The starting design was a nanobody modelled against the strands of a putative ERF-like protein, with CDR2 making most of the contact.

Target: MTSVVQLLSEISKEVGAVKKDQKNQAQKFNFRGIDQVVNATHAALTSHGVVATPRVIDKDTREITSGGGKRQAWVLLTVEYTFRGPDGDSVEAVVASEATDFADKATAKAMSVAYRTALLQVLHLPTDDPDPDSEYVERGASPAGELASLIRSKNLDMDAVKAQWAFVGGDGPISQSADEKAVGAMRKWVDQQ

Starting nanobody: QVQLVESGGGLVQPGRSLRLSCAASGYSGPYPLMAWYRQAPGKQRELVASIFLLGRADYADSVKGRFTISRDNGKNTVYLQMNSLKPEDTAVYYCNVDNSDYWGQGTQVTVSS

Structure prediction before any mutation:
């Protein structure tokens, strides 16, 4: 018996090899589009006998107005995907998705987004979208981000930290502060703790 | 009634960075759409960036690549990271939720030598 976890690992490797070959061609291949993810994974999923079935756990809908003044539906879904192997074992992935549409297609769009998200995360597939961790690392290298990390590493009393931050004129979260004077004064206090 | 408190503005030199934040209070739910607008003297308020609940973001062409919008849904707070600031970015910056008629006092951003 090969577990579905082992099969998903093999599928991830197979899909990764396909993307590498596509980069060597003139046509760009990436995992930003829903069809691109589905197409890249279809052969590997079917060859290993793995099926994925959705269940909508929660749905929230609202009408919103965009900055251009046009009304549209906004849909938020929570979807559980069951990846089931040929021997009947399974793993689940729960994903959230959102979509908008000026007509009746918001739910269908959100379901397509949910499937892409589940495939990318379950199969560990990279995207072209900016890496949130890379933006956080740049911010973490800032004086405010470095200060927040130092406070955390010293395990300081957070009531004292909050009081001192207010005393030096700090406003809002320390890690996100653009107030160089307050950050500097706070750093001096933290160094003495 | 929703209340919006913008902060983080200031006077900076061209090429420098600022980070704005806006806390929304008076309503406990997450907002599907949060946004930053700006208004320069003598001009109409214009959309700068918007962000949906799960992070899909849209930007005005004039700020694309320089500004990054983000949100913390647990705090009902939206942020605007403004890099490579130009004198043309000088304005009062306002946040908005769900394109409502409610506006805070805004936060002044001045980019000058």
């Amino acid at each position: 018996m090969t577990s579905v976890v082992q099969l998903l690992s093999e599928i991830s490797k197979e899909v990764g090899a396909v993307k590498k070959d596509q980069k060597n061609q003139a046509q760009k291949f990436n995992f930003r589009g829903i069809d691109q993810v589905v197409n890249a994974t279809h052969a590997a999923l079917t060859s290993h006998g793995v099926v994925a079935t959705p269940r909508v756990i929660d749905k929230d809908t609202r009408e919103i107005t965009s900055g251009g003044g046009k009304r549209q539906a906004w849909v938020l879904l929570t979807v559980e995907y069951t990846f089931r192997g040929p021997d009947g074992d399974s793993v689940e992935a729960v994903v959230a998705s959102e979509a908008t549409d000026f007509a009746d297609k918001a739910t269908a769009k959100a379901m397509s987004v949910a499937y892409r998200t589940a495939l990318l995360q379950v199969l560990h597939l990279p995207t072209d979208d900016p890496d949130p961790d890379s933006e956080y690392v740049e911010r973490g290298a800032s004086p405010a981000g470095e200060l927040a990390s130092l406070i955390r590493s010293k395990n300081l009393d957070m009531d004292a930290v909050k009081a001192q931050w207010a005393f030096v004129g700090g406003d809002g979260p320390i890690s996100q502060s653009a107030d160089e004077k307050a950050v500097g004064a706070m750093r001096k206090w933290v160094d003495q703790q | 009634q929703v209340q919006l408190v913008e902060s983080g503005g200031g006077l900076v030199q061209p090429g420098r960075s600022l980070r704005l934040s806006c806390a929304a209070s008076g309503y406990s739910g997450p907002y599907p759409l949060m946004a930053w607008y700006r208004q320069a003297p003598g001009k109409q308020r214009e959309l700068v960036a918007s962000i949906f609940l799960l992070g899909r973001a849209d930007y005005a062409d004039s700020v694309k690549g320089r500004f990054t919008i983000s949100r913390d849904n647990g705090k009902n707070t939206v942020y605007l990271q403004m890099n490579s600031l130009k004198p043309e970015d000088t304005a009062v910056y306002y946040c908005n939720v769900d394109n409502s008629d409610y506006w805070g006092q805004g936060t002044q951003v001045t980019v000058s030598s």

With each chain numbered sequentially rather than by an antibody scheme, the binder's P32 and F52 rested against target I64 and W74. Binder L53 and L54 leaned on target L76 and made backbone hydrogen bonds to target E98, while binder R56 and N99 hydrogen-bonded to target T100 and S66, respectively. All structures and binding effects here were computed, not observed.

The first step tried L54P+N99Y, and its predicted affinity trailed the starting design's by a wide margin. No reliable pose emerged. Proline lacks a backbone NH and may have disrupted the pairing with target E98, while tyrosine may not have fitted beside target T65 and S66.

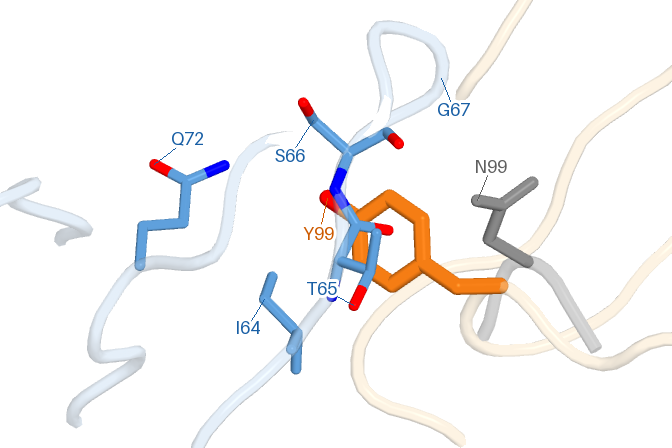
N99Y overlaid on the earlier pose near target T65 and S66, with the old side chain gray, the new one orange and target residues blue. Throughout, dashed lines are the polar contacts of just the one model drawn; the description keeps to bonds found in a majority of the models.

For L54Q+D98N, modelled association was strongly disfavored relative to the start, and the pose was uncertain. Binder D98 had only grazed target T65, so the likelier cost was putting a polar amide where leucine had nestled against target L76 and A96.

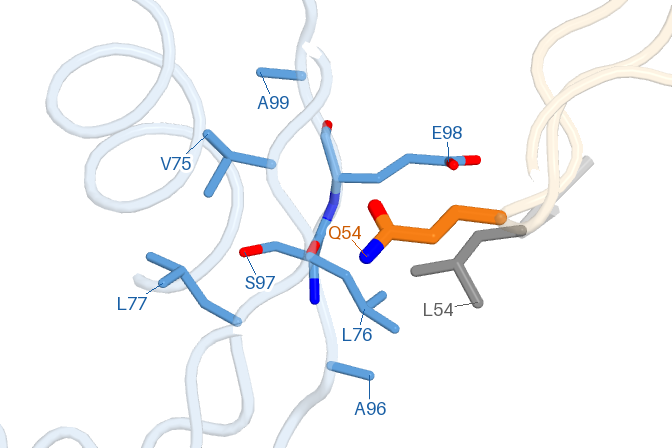
L54Q overlaid on the earlier pose near target L76, A96 and E98.

The P30D+F52H variant's predicted affinity sank far below the start's, with no dependable pose. Binder F52 had covered target I64, W74 and T100, a largely nonpolar patch that histidine may suit poorly. Losing the proline could also have loosened CDR1.

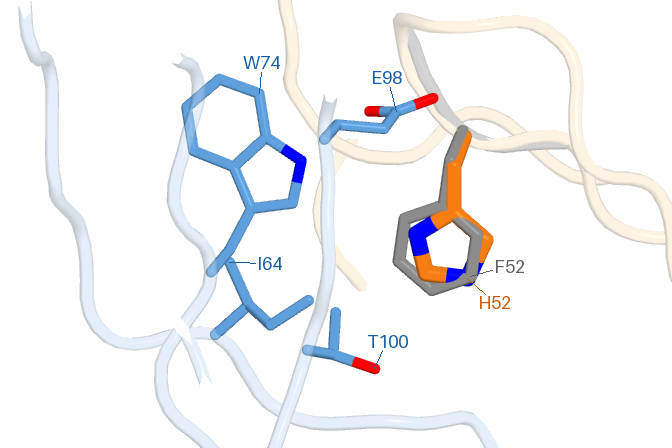
F52H overlaid on the earlier pose near target I64, W74 and T100.

The call for G29K+P32W was that predicted binding went up, making this the best design so far. Tryptophan met the same target residues as proline, R62, I64 and W74, plausibly covering them more fully, while binder K29 found no steady partner. As the pose shifted, binder R56 settled against target E98 and T100 and gained a backbone hydrogen bond to E98. Binder N99 let go of target T65 and S66.

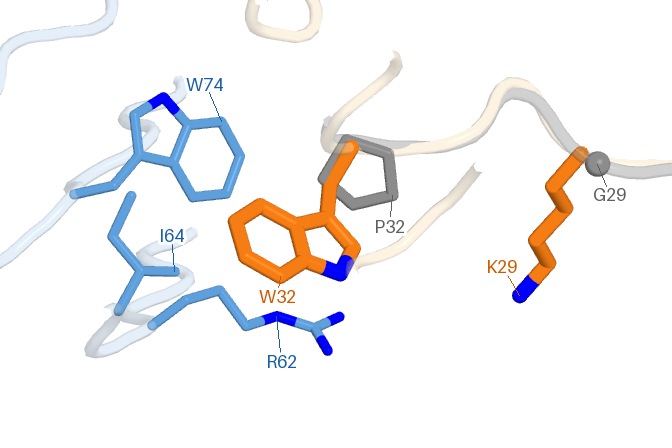
G29K+P32W with target R62, I64 and W74, the old binder overlaid on the new pose.

Added to that design, L54N+R56Y gave a computed affinity that trailed it badly. The variant could not be placed with confidence. Both replaced residues had gripped the target strand around E98, and asparagine was probably a poor stand-in for leucine's hydrophobic surface.

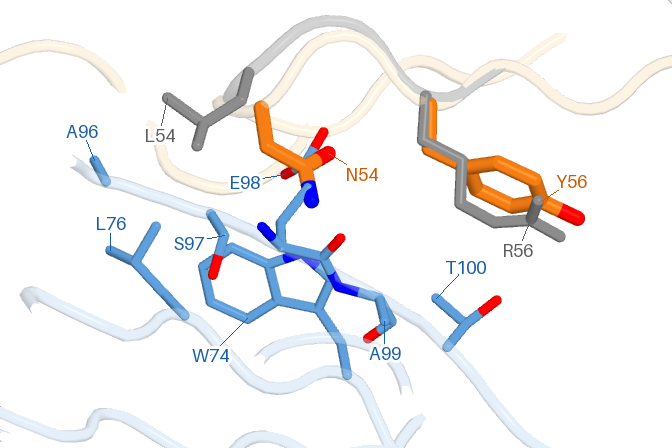
L54N+R56Y overlaid on the earlier pose near target L76, E98 and T100.

With F52V+L53F, modelled association was about on par with the best design so far, and the pair was not kept. In a different pose, valine touched target E98 instead of I64, W74 and T100, while phenylalanine preserved leucine's contacts with target W74, L76 and E98. The new ring may have offset the loss of the old one.

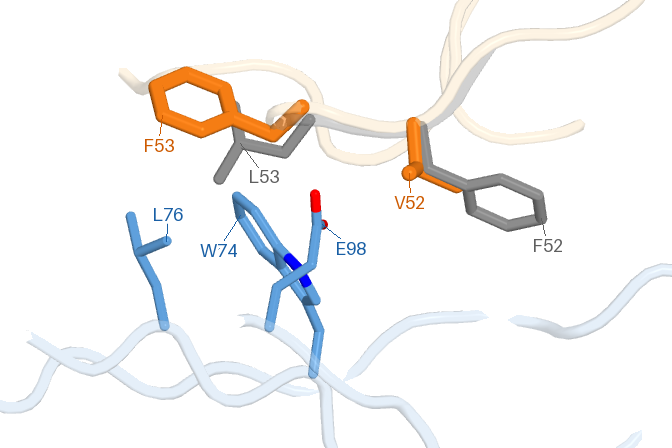
F52V+L53F near target W74, L76 and E98, the old binder overlaid on the new pose.

The R56L+A57T variant's expected affinity rose above the best design so far, and both substitutions were carried forward. Leucine gave up arginine's hydrogen bond to target T100 but kept the backbone bond to E98 and lay along E98, A99 and T100, suggesting that compact nonpolar packing suited this stretch. Binder T57 made no lasting contact. A shift brought binder L47 and D58 to target G67 and drew binder L53 off target W74.

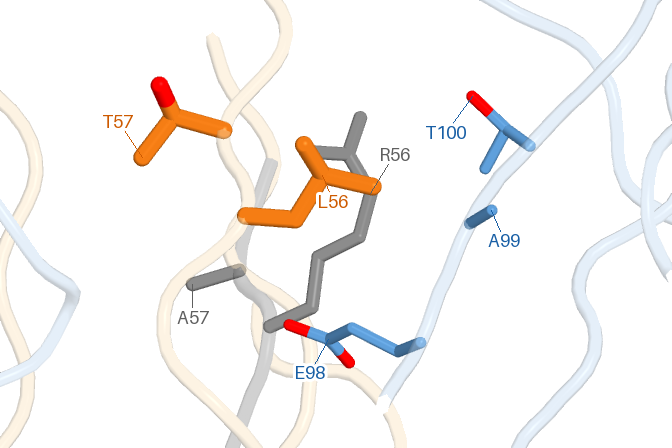
R56L+A57T with target E98, A99 and T100.

For L53Q+L54E, the prediction was that binding went down. Glutamine lost the backbone hydrogen bond to target E98 and only brushed the surface. Glutamate kept most of leucine's contacts, but a negative charge beside target E98 and the nonpolar L76 was probably unwelcome.

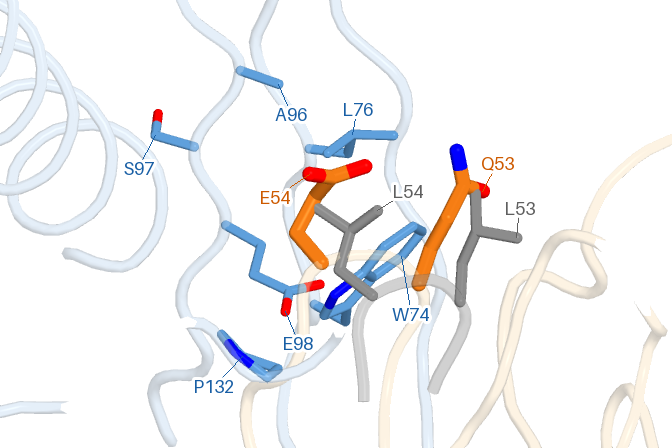
L53Q+L54E near target W74, L76, A96 and E98.

The affinity predicted for L54W+Y59I fell far short of the best design so far, and no trustworthy pose was found. Binder Y59 had hardly reached target G67, so suspicion fell on tryptophan, perhaps too bulky for leucine's place by target L76 and A96.

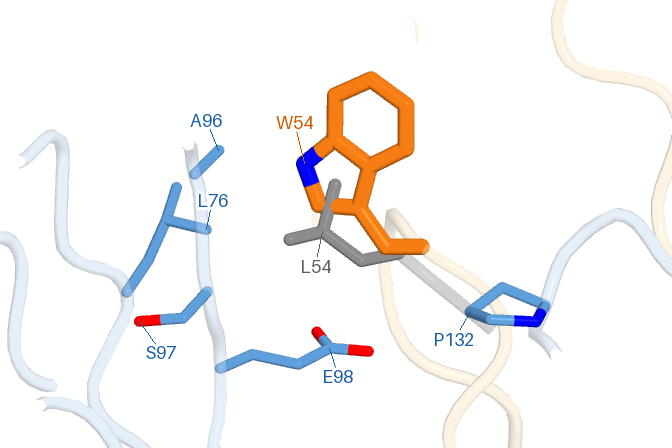
L54W overlaid on the earlier pose near target L76, A96 and P132.

For the binder carrying W32P+L56N, computed association was heavily disfavored. Proline still met target R62, I64 and W74, though with a smaller side chain. Asparagine hydrogen-bonded to target E98, but leucine's packing disappeared, as did the backbone bonds from binder positions 55 and 56 to that glutamate. The contacts with target G67 went too.

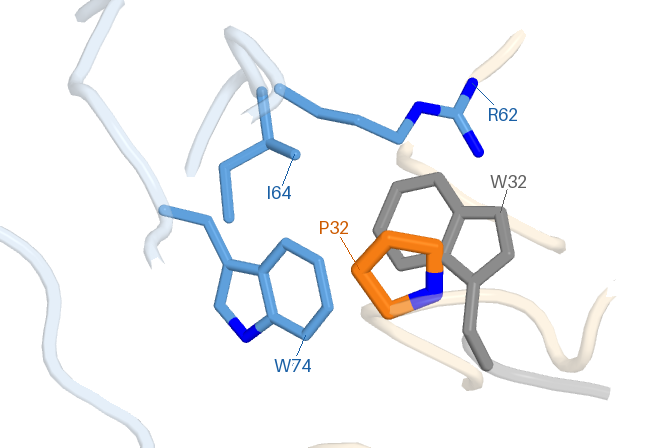
W32P beside target R62, I64 and W74.

The L33W+L56Y variant's predicted affinity dropped below the best design so far, even though binder W33 and N99 gained packing against target I64. Tyrosine lacked leucine's contact with target A99, and binder D58 lost its hydrogen bond to target G67. Those losses may have outweighed the gains.

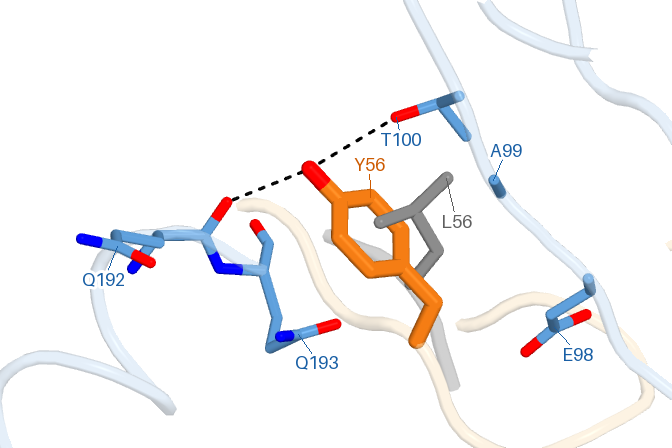
L56Y beside target E98, A99 and T100.

The call for W32L+L56G was predicted binding sharply down, with no convincing pose. Both side chains shrank, presumably leaving less cover for target R62, I64 and W74 on one side and target E98 through T100 on the other.

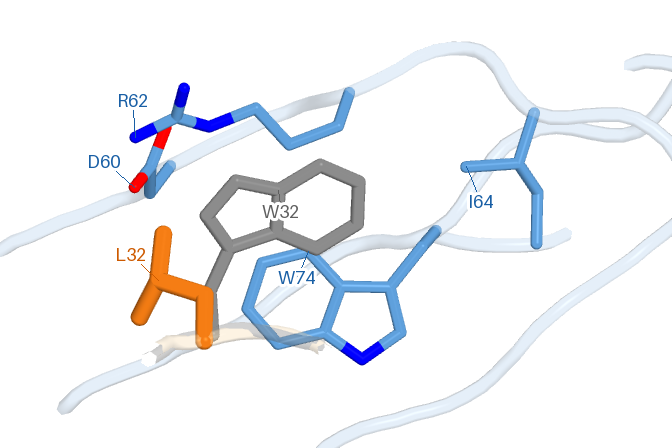
W32L overlaid on the earlier pose near target R62, I64 and W74.

The modelled affinity of F52Q+L54R lagged far behind the best design so far. Its placement was unresolved, but polar and charged groups seemed ill matched to the surface around target I64, W74 and L76 that phenylalanine and leucine had covered.

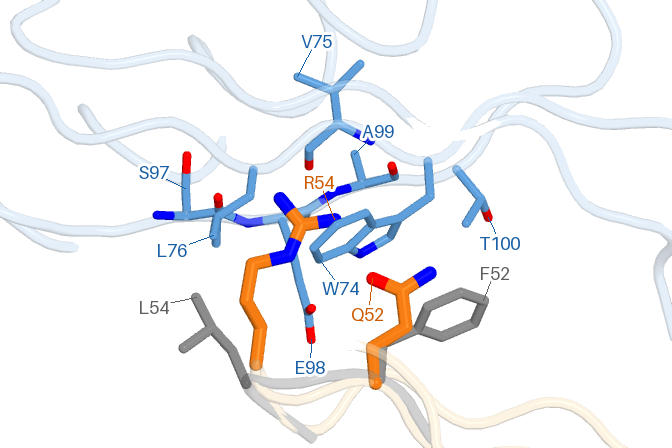
F52Q+L54R overlaid on the earlier pose near target W74, L76 and E98.

With Y31F+Y59F, predicted association was favored over the best design so far, and both substitutions were kept. Each removed a hydroxyl, yet binder F31 had no steady target contact and F59 only skimmed target G67 and G68. In the shifted pose, binder L53 regained target W74 while binder L47 left target G67. These contacts did not clearly explain the gain.

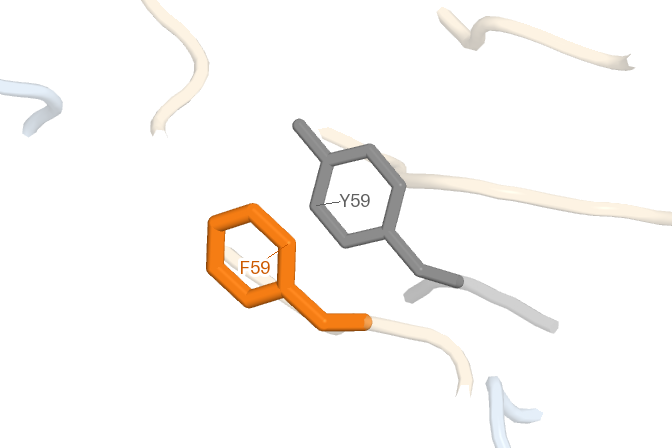
Y59F, with no target residue close enough to draw.

The L53Y+L54Y variant's expected affinity sank far below that new design's. Binder Y53 left target W74, L76 and E98 for A178, giving up its backbone bond to the strand. Binder Y54 stayed in place but lost target S97. The larger rings may not have fitted where the leucines had.

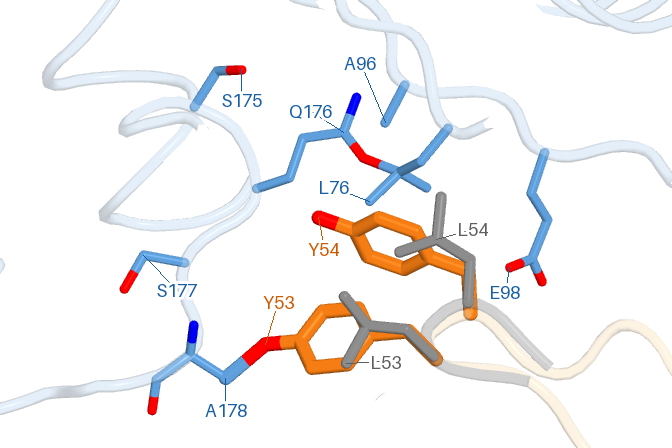
L53Y+L54Y near target L76, E98 and A178, the old binder overlaid on the new pose.

For F52W+F59L, computed binding was down. Tryptophan kept phenylalanine's partners and added target Q72, but leucine made no steady contact, and binder D58 lost its hold on target S66 and G67. Releasing that loop may have cost more than the larger ring supplied.

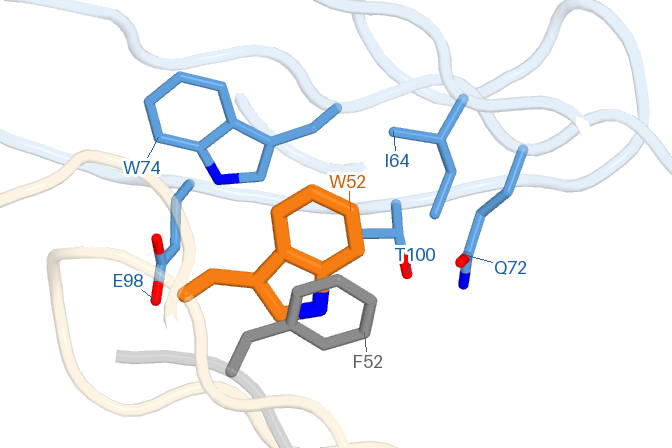
F52W beside target I64, Q72, W74 and T100.

The best design overall therefore carried G29K+Y31F+P32W+R56L+A57T+Y59F. It had a confidently modelled interface and was predicted to bind far better than the start.

Final nanobody: QVQLVESGGGLVQPGRSLRLSCAASGYSKPFWLMAWYRQAPGKQRELVASIFLLGLTDFADSVKGRFTISRDNGKNTVYLQMNSLKPEDTAVYYCNVDNSDYWGQGTQVTVSS

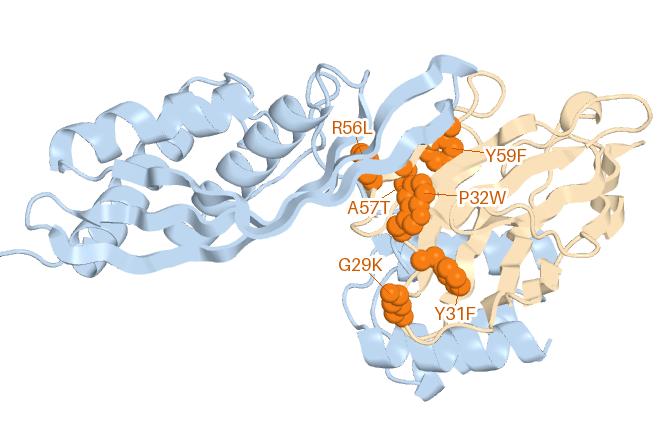
The final complex, with the target pale blue, the binder pale orange and side chains that differ from the start as orange spheres.

Against this target, the predictions favored hydrophobic packing around a run of backbone hydrogen bonds from binder positions 53 through 56 to target E98. At the edges, binder D58 held the target's S66 and G67 loop, and framework R19 and S70 reached target E146, although R19 also sat near the like charge of target R187. Because substitutions always came in pairs, the preferences at individual positions remained inferences.

The favored binder had a broad aromatic at 32 over target R62, I64 and W74, phenylalanine at 52 and leucine at 53 around target W74, and leucine at 56 along target E98 through T100. Valine at 52 with phenylalanine at 53 was a tolerated alternative. Leucine at 54, against target L76 and A96, looked especially worth keeping, since every step that replaced it fared worse. The predictions argued against polar or charged side chains at binder positions 52 through 54, bulky rings at 54 or 56, shrinking 32 and 56 together, and changes that pulled D58 away from the target's loop.